# Refining a nanobody against a HAD family hydrolase

The starting design was a 113-residue nanobody, modelled against a site formed mostly by loops on a HAD family hydrolase from Planctomycetota. All structures and binding effects described here were computed, and none was measured in a laboratory.

Target: MNIAFDIDDTITRHPVFFALVSQALVQAGHRVLILTFRDEHYRETTEADLHTWGITYDQLICWSMETCDLADIDTWKAEECRRHGVDVFFEDDPDVLARVDAATVCFMPFGSVSKSQKWNLTTARR

Starting nanobody: DVQLQASGGGSVQAGGSLRLSCVASQNLLNFIAMGWYRQVPGSQRERVALISYSKTDYAGSVEGRFTISRDNAKNSIYLQMNNLKPEDSAVYYCRAFQPKQYWGQGTQVTVSS

Co-folded model of the target and the binder:
Amino acid sequence: MNIAFDIDDTITRHPVFFALVSQALVQAGHRVLILTFRDEHYRETTEADLHTWGITYDQLICWSMETCDLADIDTWKAEECRRHGVDVFFEDDPDVLARVDAATVCFMPFGSVSKSQKWNLTTARR
Amino acid sequence: DVQLQASGGGSVQAGGSLRLSCVASQNLLNFIAMGWYRQVPGSQRERVALISYSKTDYAGSVEGRFTISRDNAKNSIYLQMNNLKPEDSAVYYCRAFQPKQYWGQGTQVTVSS
Repeated sequence: MNIAFDIDDTITRHPVFFALVSQALVQAGHRVLILTFRDEHYRETTEADLHTWGITYDQLICWSMETCDLADIDTWKAEECRRHGVDVFFEDDPDVLARVDAATVCFMPFGSVSKSQKWNLTTARR
Repeated sequence: DVQLQASGGGSVQAGGSLRLSCVASQNLLNFIAMGWYRQVPGSQRERVALISYSKTDYAGSVEGRFTISRDNAKNSIYLQMNNLKPEDSAVYYCRAFQPKQYWGQGTQVTVSS
């Protein structure tokens, strides 16, 4: 299967969990994709952060202010999911998930290792 | 986290003008993009205008009438709305893309014929 993870407020709220899951998925022969609005200009820093968190992945897909069309920003993650045949997508933003094809299994993670983080459940799927 | 505060809504007659403001809690250079969206009751939010470092984008229905701008010193973006029409009546929301996406509170715009 092709499994995609968002970084900010997904991996970053649960880094131990996503490290374990990403490693297990790749070892089982699944493809792990990272799909992020972190700009392509910062790719090296983003890869260093993923390494620090212990994330195992086959491909890092970044937004690019240079090559991506600003008019597509609302649909870009959904389109990348379609282009890469993403079967499962972990993403914290309900506005992104609302645009993803119905055939893709979506998970919106709740909770955080940080006690200062709070989820607003009333904004899910709105 | 990011906080966005939108203001400048109100009531105006058709053909009139309004200027919306959105103040961010961070330097605007920290965002990939910002913009304005609007929502009429019973409909999904629709994109009105977007701005990044050097690019703007407008919905076809507002192009030529609305102008988005930014002031980095004030951590603010603006929407100048000219030649307003009754179909422009909506709640207007400020949005930011950091990588995480944030919404401001809405500001009501009402255009009467």

Numbering runs sequentially along each chain and follows no antibody scheme. The nanobody's Ile32 (CDR1) rested against the target's Phe37, Trp63 and Met65, while CDR2 covered target Leu70 and Ala71. Framework residues Tyr37, Arg47 and Trp103 joined Arg95 of CDR3 in hydrogen bonds and salt bridges around target Asp74 and Asp95. The rest of CDR3 reached target Asp9, Phe37, Arg38, Ile73 and Asp93.

Each variant was made from, and compared with, the best design so far, called the baseline.

## 1. S52F+P99I

The nanobody's Ser52 (CDR2) lay against target Leu70, and its Pro99 (CDR3) against target Phe37 and Arg38. The variant was predicted to bind far worse and was dropped. It could not be placed reliably on the target, so crowding at either position was only a guess.

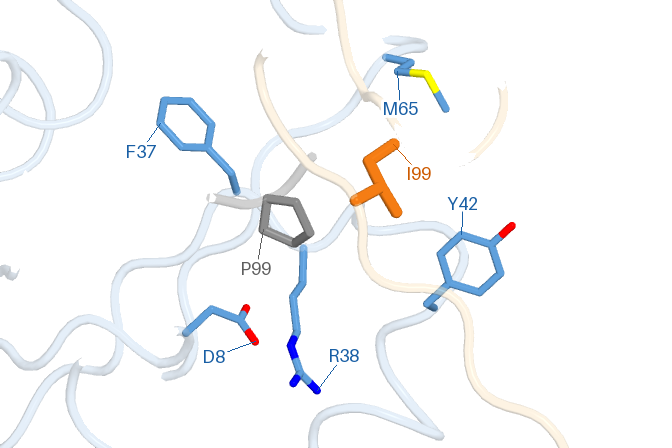
P99I laid onto the earlier pose, with the old side chain gray, the new one orange, and target residues including Phe37 and Arg38 blue. Throughout, dashed lines are the polar contacts of just the one model drawn; the discussion ignores those that don't recur across predictions.

## 2. A33F+L50P

In CDR1, Ala33 grazed target Leu70 and Ile73, and in CDR2, Leu50 leaned on that same leucine. Predicted affinity came out far behind the baseline, which stayed. No dependable binding arrangement emerged. Phenylalanine may have lacked room, or proline may have distorted the backbone.

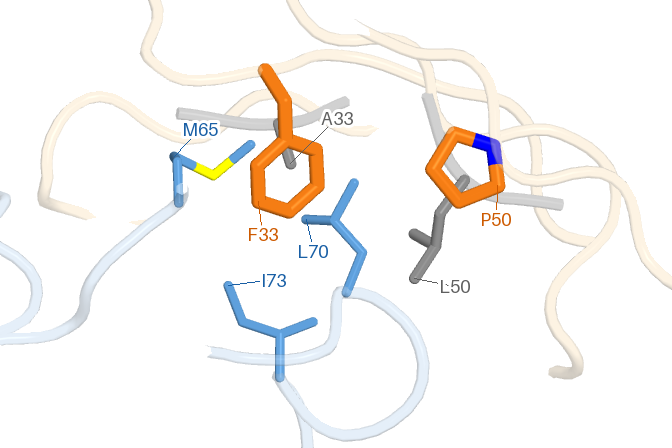
A33F+L50P beside target Met65, Leu70 and Ile73.

## 3. P99G

This mutation removed the CDR3 proline ring that sat against target Phe37 and Arg38. With P99G in place, predicted binding was stronger, and the variant became the baseline. Gly99 only brushed those residues and target Asp8, but the nanobody's Ile32 gained contact with target Ile73. A more flexible loop may have let the surrounding interface settle.

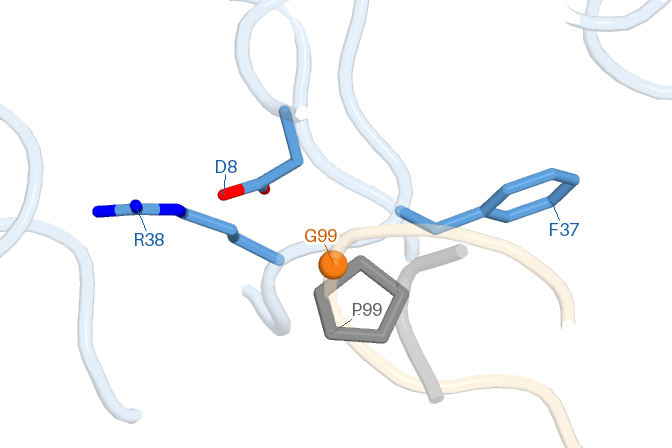
P99G beside target Asp8, Phe37 and Arg38.

## 4. S52V

Valine replaced the CDR2 serine adjoining target Leu70. Introducing it gave much looser predicted binding, so serine was retained. The modelled complex was too uncertain to read contacts from. Valine branches close to the backbone and offers no polar group, and either feature might have suited this spot poorly.

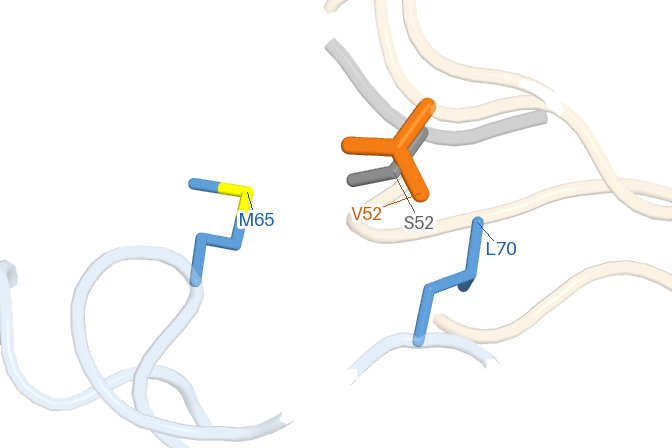
S52V near target Met65 and Leu70.

## 5. A33V+Y53G

The nanobody's Ala33 skimmed target Leu70 and Ile73, while Tyr53 in CDR2 had no consistent partner. Computed binding was on par with the baseline, and neither mutation was kept. Val33 met both target residues more fully, and the nanobody's Lys55 hydrogen-bonded to the backbone of target Met65, but its Ile32 lost target Ile73. The gains and losses may have cancelled.

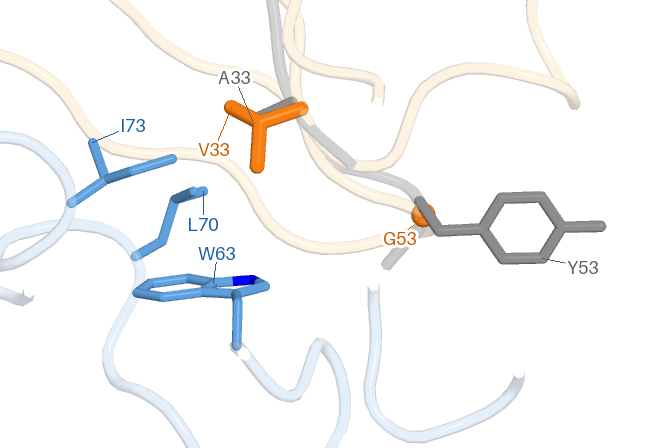
A33V+Y53G with target Trp63, Leu70 and Ile73.

## 6. K55L+K100Y

Lys55 in CDR2 lightly touched target Met65, Glu66, Cys68 and Leu70, and Lys100 in CDR3 formed a salt bridge with target Asp9. With both replaced, binding was expected to be far poorer, so the lysines stayed. No trustworthy placement was found. Losing positive charge beside an acidic surface was a plausible cause, though neither mutation was tested alone.

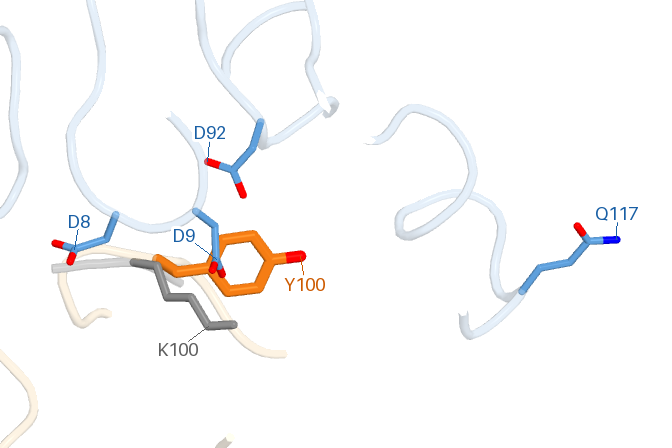
K100Y near target Asp8, Asp9 and Asp92.

## 7. Q101Y

Gln101 in CDR3 touched target Phe37 and hydrogen-bonded to target Asp93. The tyrosine variant bound far worse in the prediction and was discarded. Its ring met target Phe37, Asp93 and Val96, and its hydrogen bond went to the backbone of target Ile73. Fitting the ring may have displaced the loop, since the nanobody's Lys100 now sat near the like-charged target Arg13.

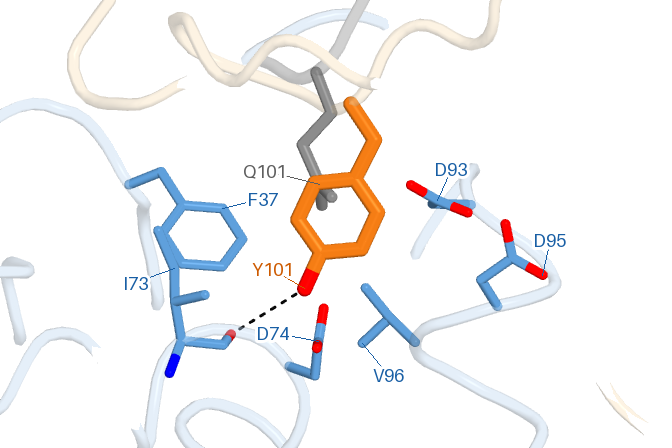
Q101Y among target Phe37, Ile73, Asp93 and Val96.

## 8. F97I+Q98Y

In CDR3, Phe97 lay against target Phe37 and Ile73, and Gln98 just reached the former. The pair's predicted affinity fell behind the baseline, and it was set aside. Ile97 kept both partners, while Tyr98 found no lasting one. The nanobody's Ile32 gained target Asp39, but its Arg95 and Trp103 lost their bonds to target Asp95, which may have contributed.

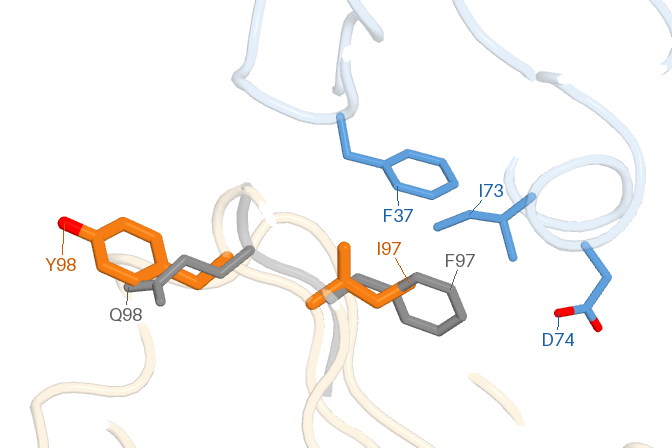
F97I+Q98Y with target Phe37, Ile73 and Asp74.

## 9. L28I+Q101I

Leu28 in CDR1 made no regular contact, whereas the nanobody's Gln101 engaged target Phe37 and Asp93. With both isoleucines in place, modelled binding was stronger, and this became the baseline. Ile28 remained off the interface, and Ile101 kept the Phe37 contact without the hydrogen bond. Position 101 seemed the likelier source of the gain, but the two were not separated.

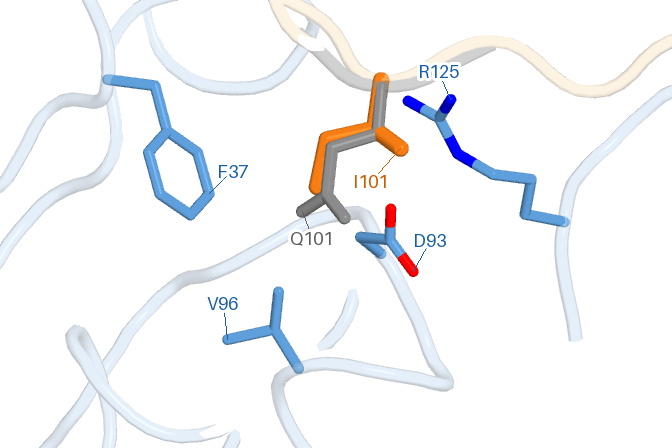
Q101I near target Phe37, Asp93 and Val96.

## 10. G99Y

The nanobody's Gly99 had only glancing contact with target Asp8, Phe37 and Arg38. Introducing tyrosine loosened predicted binding, so glycine stayed. Tyr99 pressed against Asp8 and Arg38, but the nanobody's Phe97 lost target Phe37. Filling this space apparently disturbed the neighbouring fit.

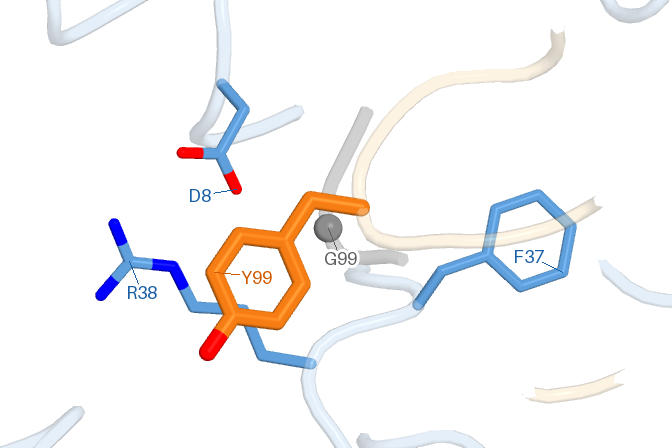
G99Y beside target Asp8, Phe37 and Arg38.

## 11. S52N+F97M

The nanobody's Ser52 contacted target Leu70, and its Phe97 contacted target Phe37 and Ile73. This variant's computed binding was level with the baseline, which was retained. Both new side chains kept those partners, although the nanobody's Ile101 lost target Phe37 and both bonds to target Asp95 disappeared. Losing those bonds therefore did not always bring a net penalty.

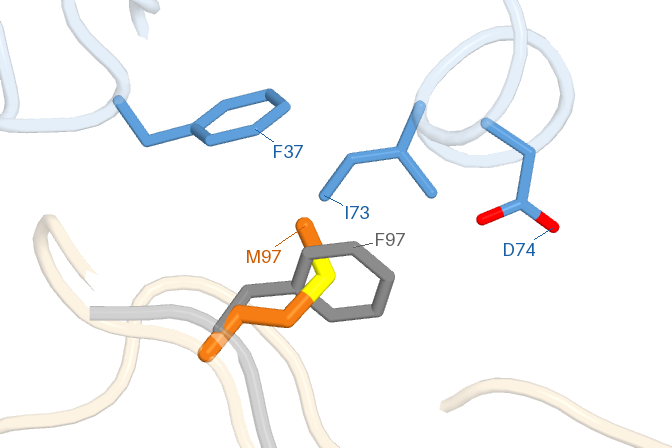
F97M with target Phe37, Ile73 and Asp74.

## 12. I101F

Ile101 in CDR3 rested on target Phe37. With phenylalanine there, binding was expected to be much poorer, and the mutation was rejected. Phe101 still touched that target ring, but the nanobody's Phe97 no longer did, and CDR1 picked up target Asn120 and Leu121. As with tyrosine, a large ring here seemed to rearrange the interface.

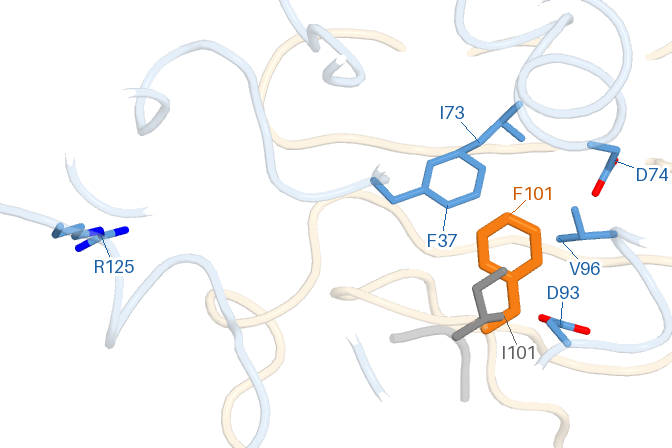
I101F among target Phe37, Ile73, Asp93 and Val96.

## 13. Q98N+I101L

In CDR3, Gln98 grazed target Phe37 and Arg38, while Ile101 sat against the former. The variant was predicted to bind worse and was not kept. Asn98 had no stable partner, and Leu101 touched target Phe37 and Asp93. The nanobody's Arg95 gained a salt bridge to Asp93, perhaps outweighed by its Phe97 losing Phe37 and its Asp1 approaching the like-charged target Asp9.

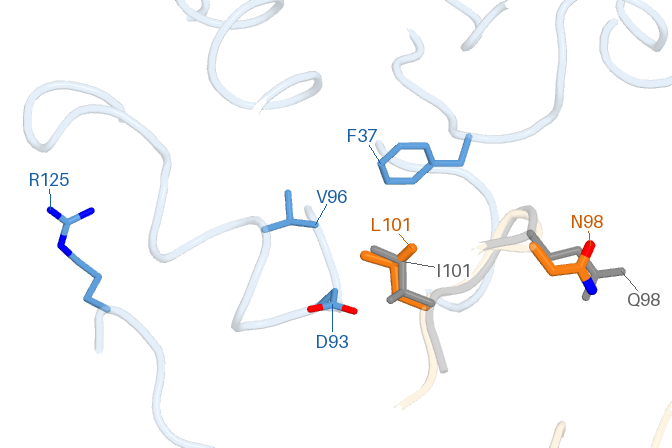
Q98N+I101L near target Phe37, Asp93 and Val96.

## 14. Q98D+I101Q

The same CDR3 positions beside target Phe37 received an aspartate and the original glutamine. Predicted affinity trailed far behind the baseline, which stood. Gln101 regained its hydrogen bond to target Asp93, and the nanobody's Arg95 bridged to that aspartate, but its Ile32 lost target Ile73. The cost may have come from adding negative charge near an acidic site, from reverting position 101, or both.

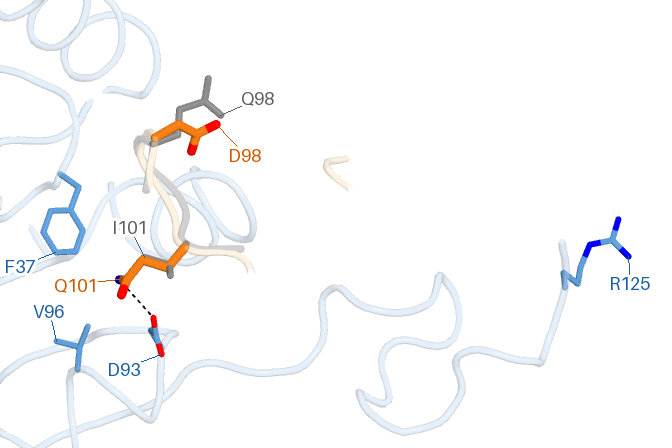
Q98D+I101Q near target Phe37, Asp93 and Val96.

## 15. I51E

Ile51 in CDR2 made only marginal contact with target Leu70. With glutamate in place, modelled binding was weaker, so isoleucine stayed. Glu51 was equally peripheral, and the nanobody's Arg95 gained a salt bridge to target Asp93, so the contacts did not explain the decline. This position usually faces a nanobody's core, where a charge could be disruptive.

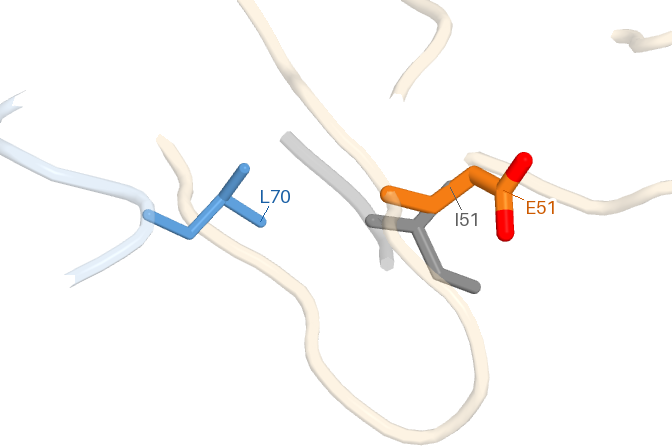
I51E beside target Leu70.

## 16. F97Y

This mutation added a hydroxyl to the CDR3 ring lying against target Phe37 and Ile73. Predicted binding held steady, and the baseline was unchanged. Tyr97 kept both contacts and hydrogen-bonded to target Asp74. The nanobody's Asn30 gained a hydrogen bond to target Tyr42 while its Trp103 lost one to target Asp95, suggesting an even trade.

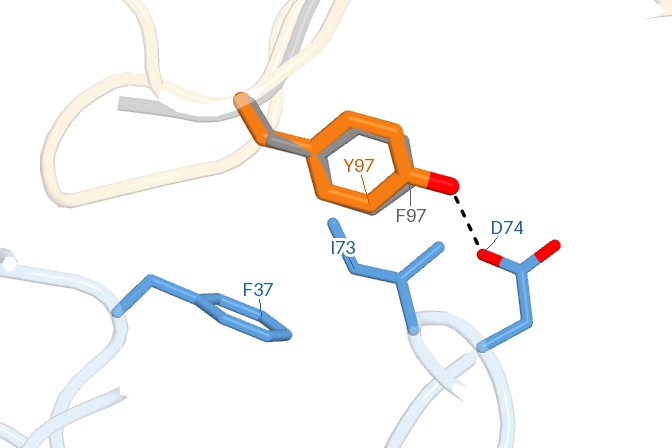
F97Y with target Phe37, Ile73 and Asp74.

## 17. I101P

Proline replaced the CDR3 isoleucine that leaned on target Phe37. This variant's computed binding was stronger, and it became the baseline. Pro101 fitted against target Phe37 and Asp93. The nanobody's Lys100 gained a salt bridge to target Asp92 and its Asn30 a hydrogen bond to target Tyr42, although its Asp1 neared target Asp9. Proline may have held the loop in a shape that presented the adjacent lysine well.

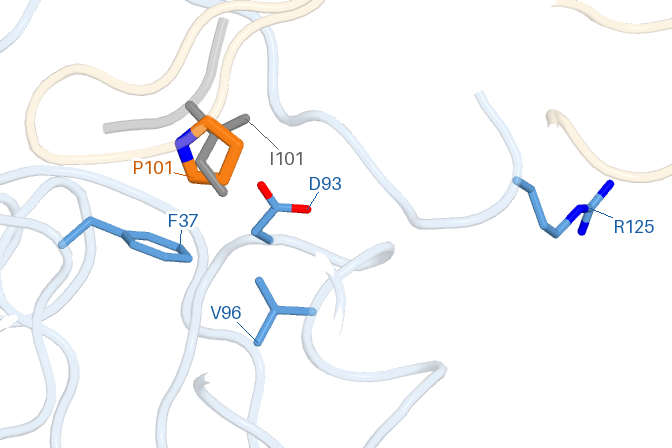
I101P near target Phe37, Asp93 and Val96.

## 18. F97E

Glutamate replaced the nanobody's Phe97, which contacted target Phe37 and Ile73. Binding was expected to be far poorer, and phenylalanine was kept. Glu97 reached the same partners, but the nanobody's Arg95 lost its salt bridge to target Asp95 and its Asn30 the bond to target Tyr42. Burying a carboxylate against nonpolar residues, near target Asp74, was probably costly.

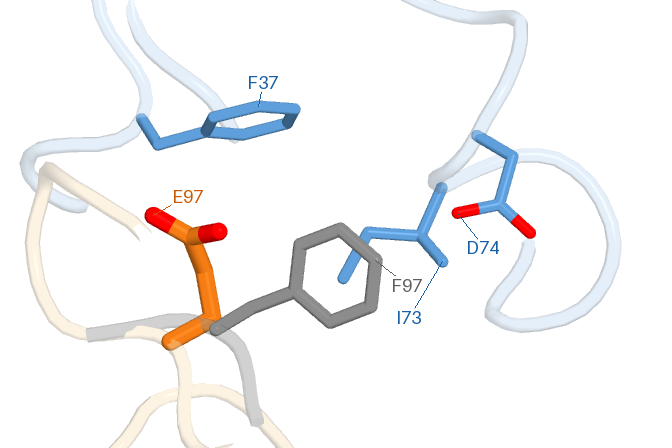
F97E with target Phe37, Ile73 and Asp74.

## The final design and what the target favors

The best design was variant 17, carrying L28I+P99G+Q101P relative to the start. It was predicted to bind far better than the starting nanobody, with a confidently modelled interface.

Final nanobody: DVQLQASGGGSVQAGGSLRLSCVASQNILNFIAMGWYRQVPGSQRERVALISYSKTDYAGSVEGRFTISRDNAKNSIYLQMNNLKPEDSAVYYCRAFQGKPYWGQGTQVTVSS

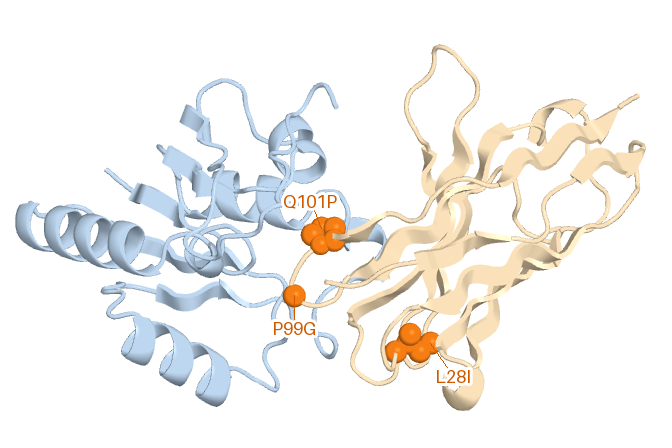
The final complex, with the target pale blue, the nanobody pale orange and the side chains that differ from the start as orange spheres.

The predictions favor a binder that covers the target's nonpolar Phe37, Met65, Leu70 and Ile73 while pairing with the surrounding aspartates. On the nanobody, Ile32, Leu50, Tyr53 and Phe97 supplied much of that cover. Arg47, Arg95 and Lys100 supplied positive charge, and Tyr37 and Trp103 supplied hydrogen bonds, though most of these were never varied.

Within CDR3, the predictions favor a large, uncharged side chain at 97 (phenylalanine, tyrosine or possibly methionine), glycine at 99 and compact proline at 101. They disfavor aromatic rings at 99 or 101, valine at 52 and glutamate at 51 or 97. Paired mutations also suggest caution in replacing Leu50, Gln98 or Lys100. Extra contacts alone were a poor guide, since bulkier CDR3 residues sometimes touched more of the target and were still predicted to bind less well.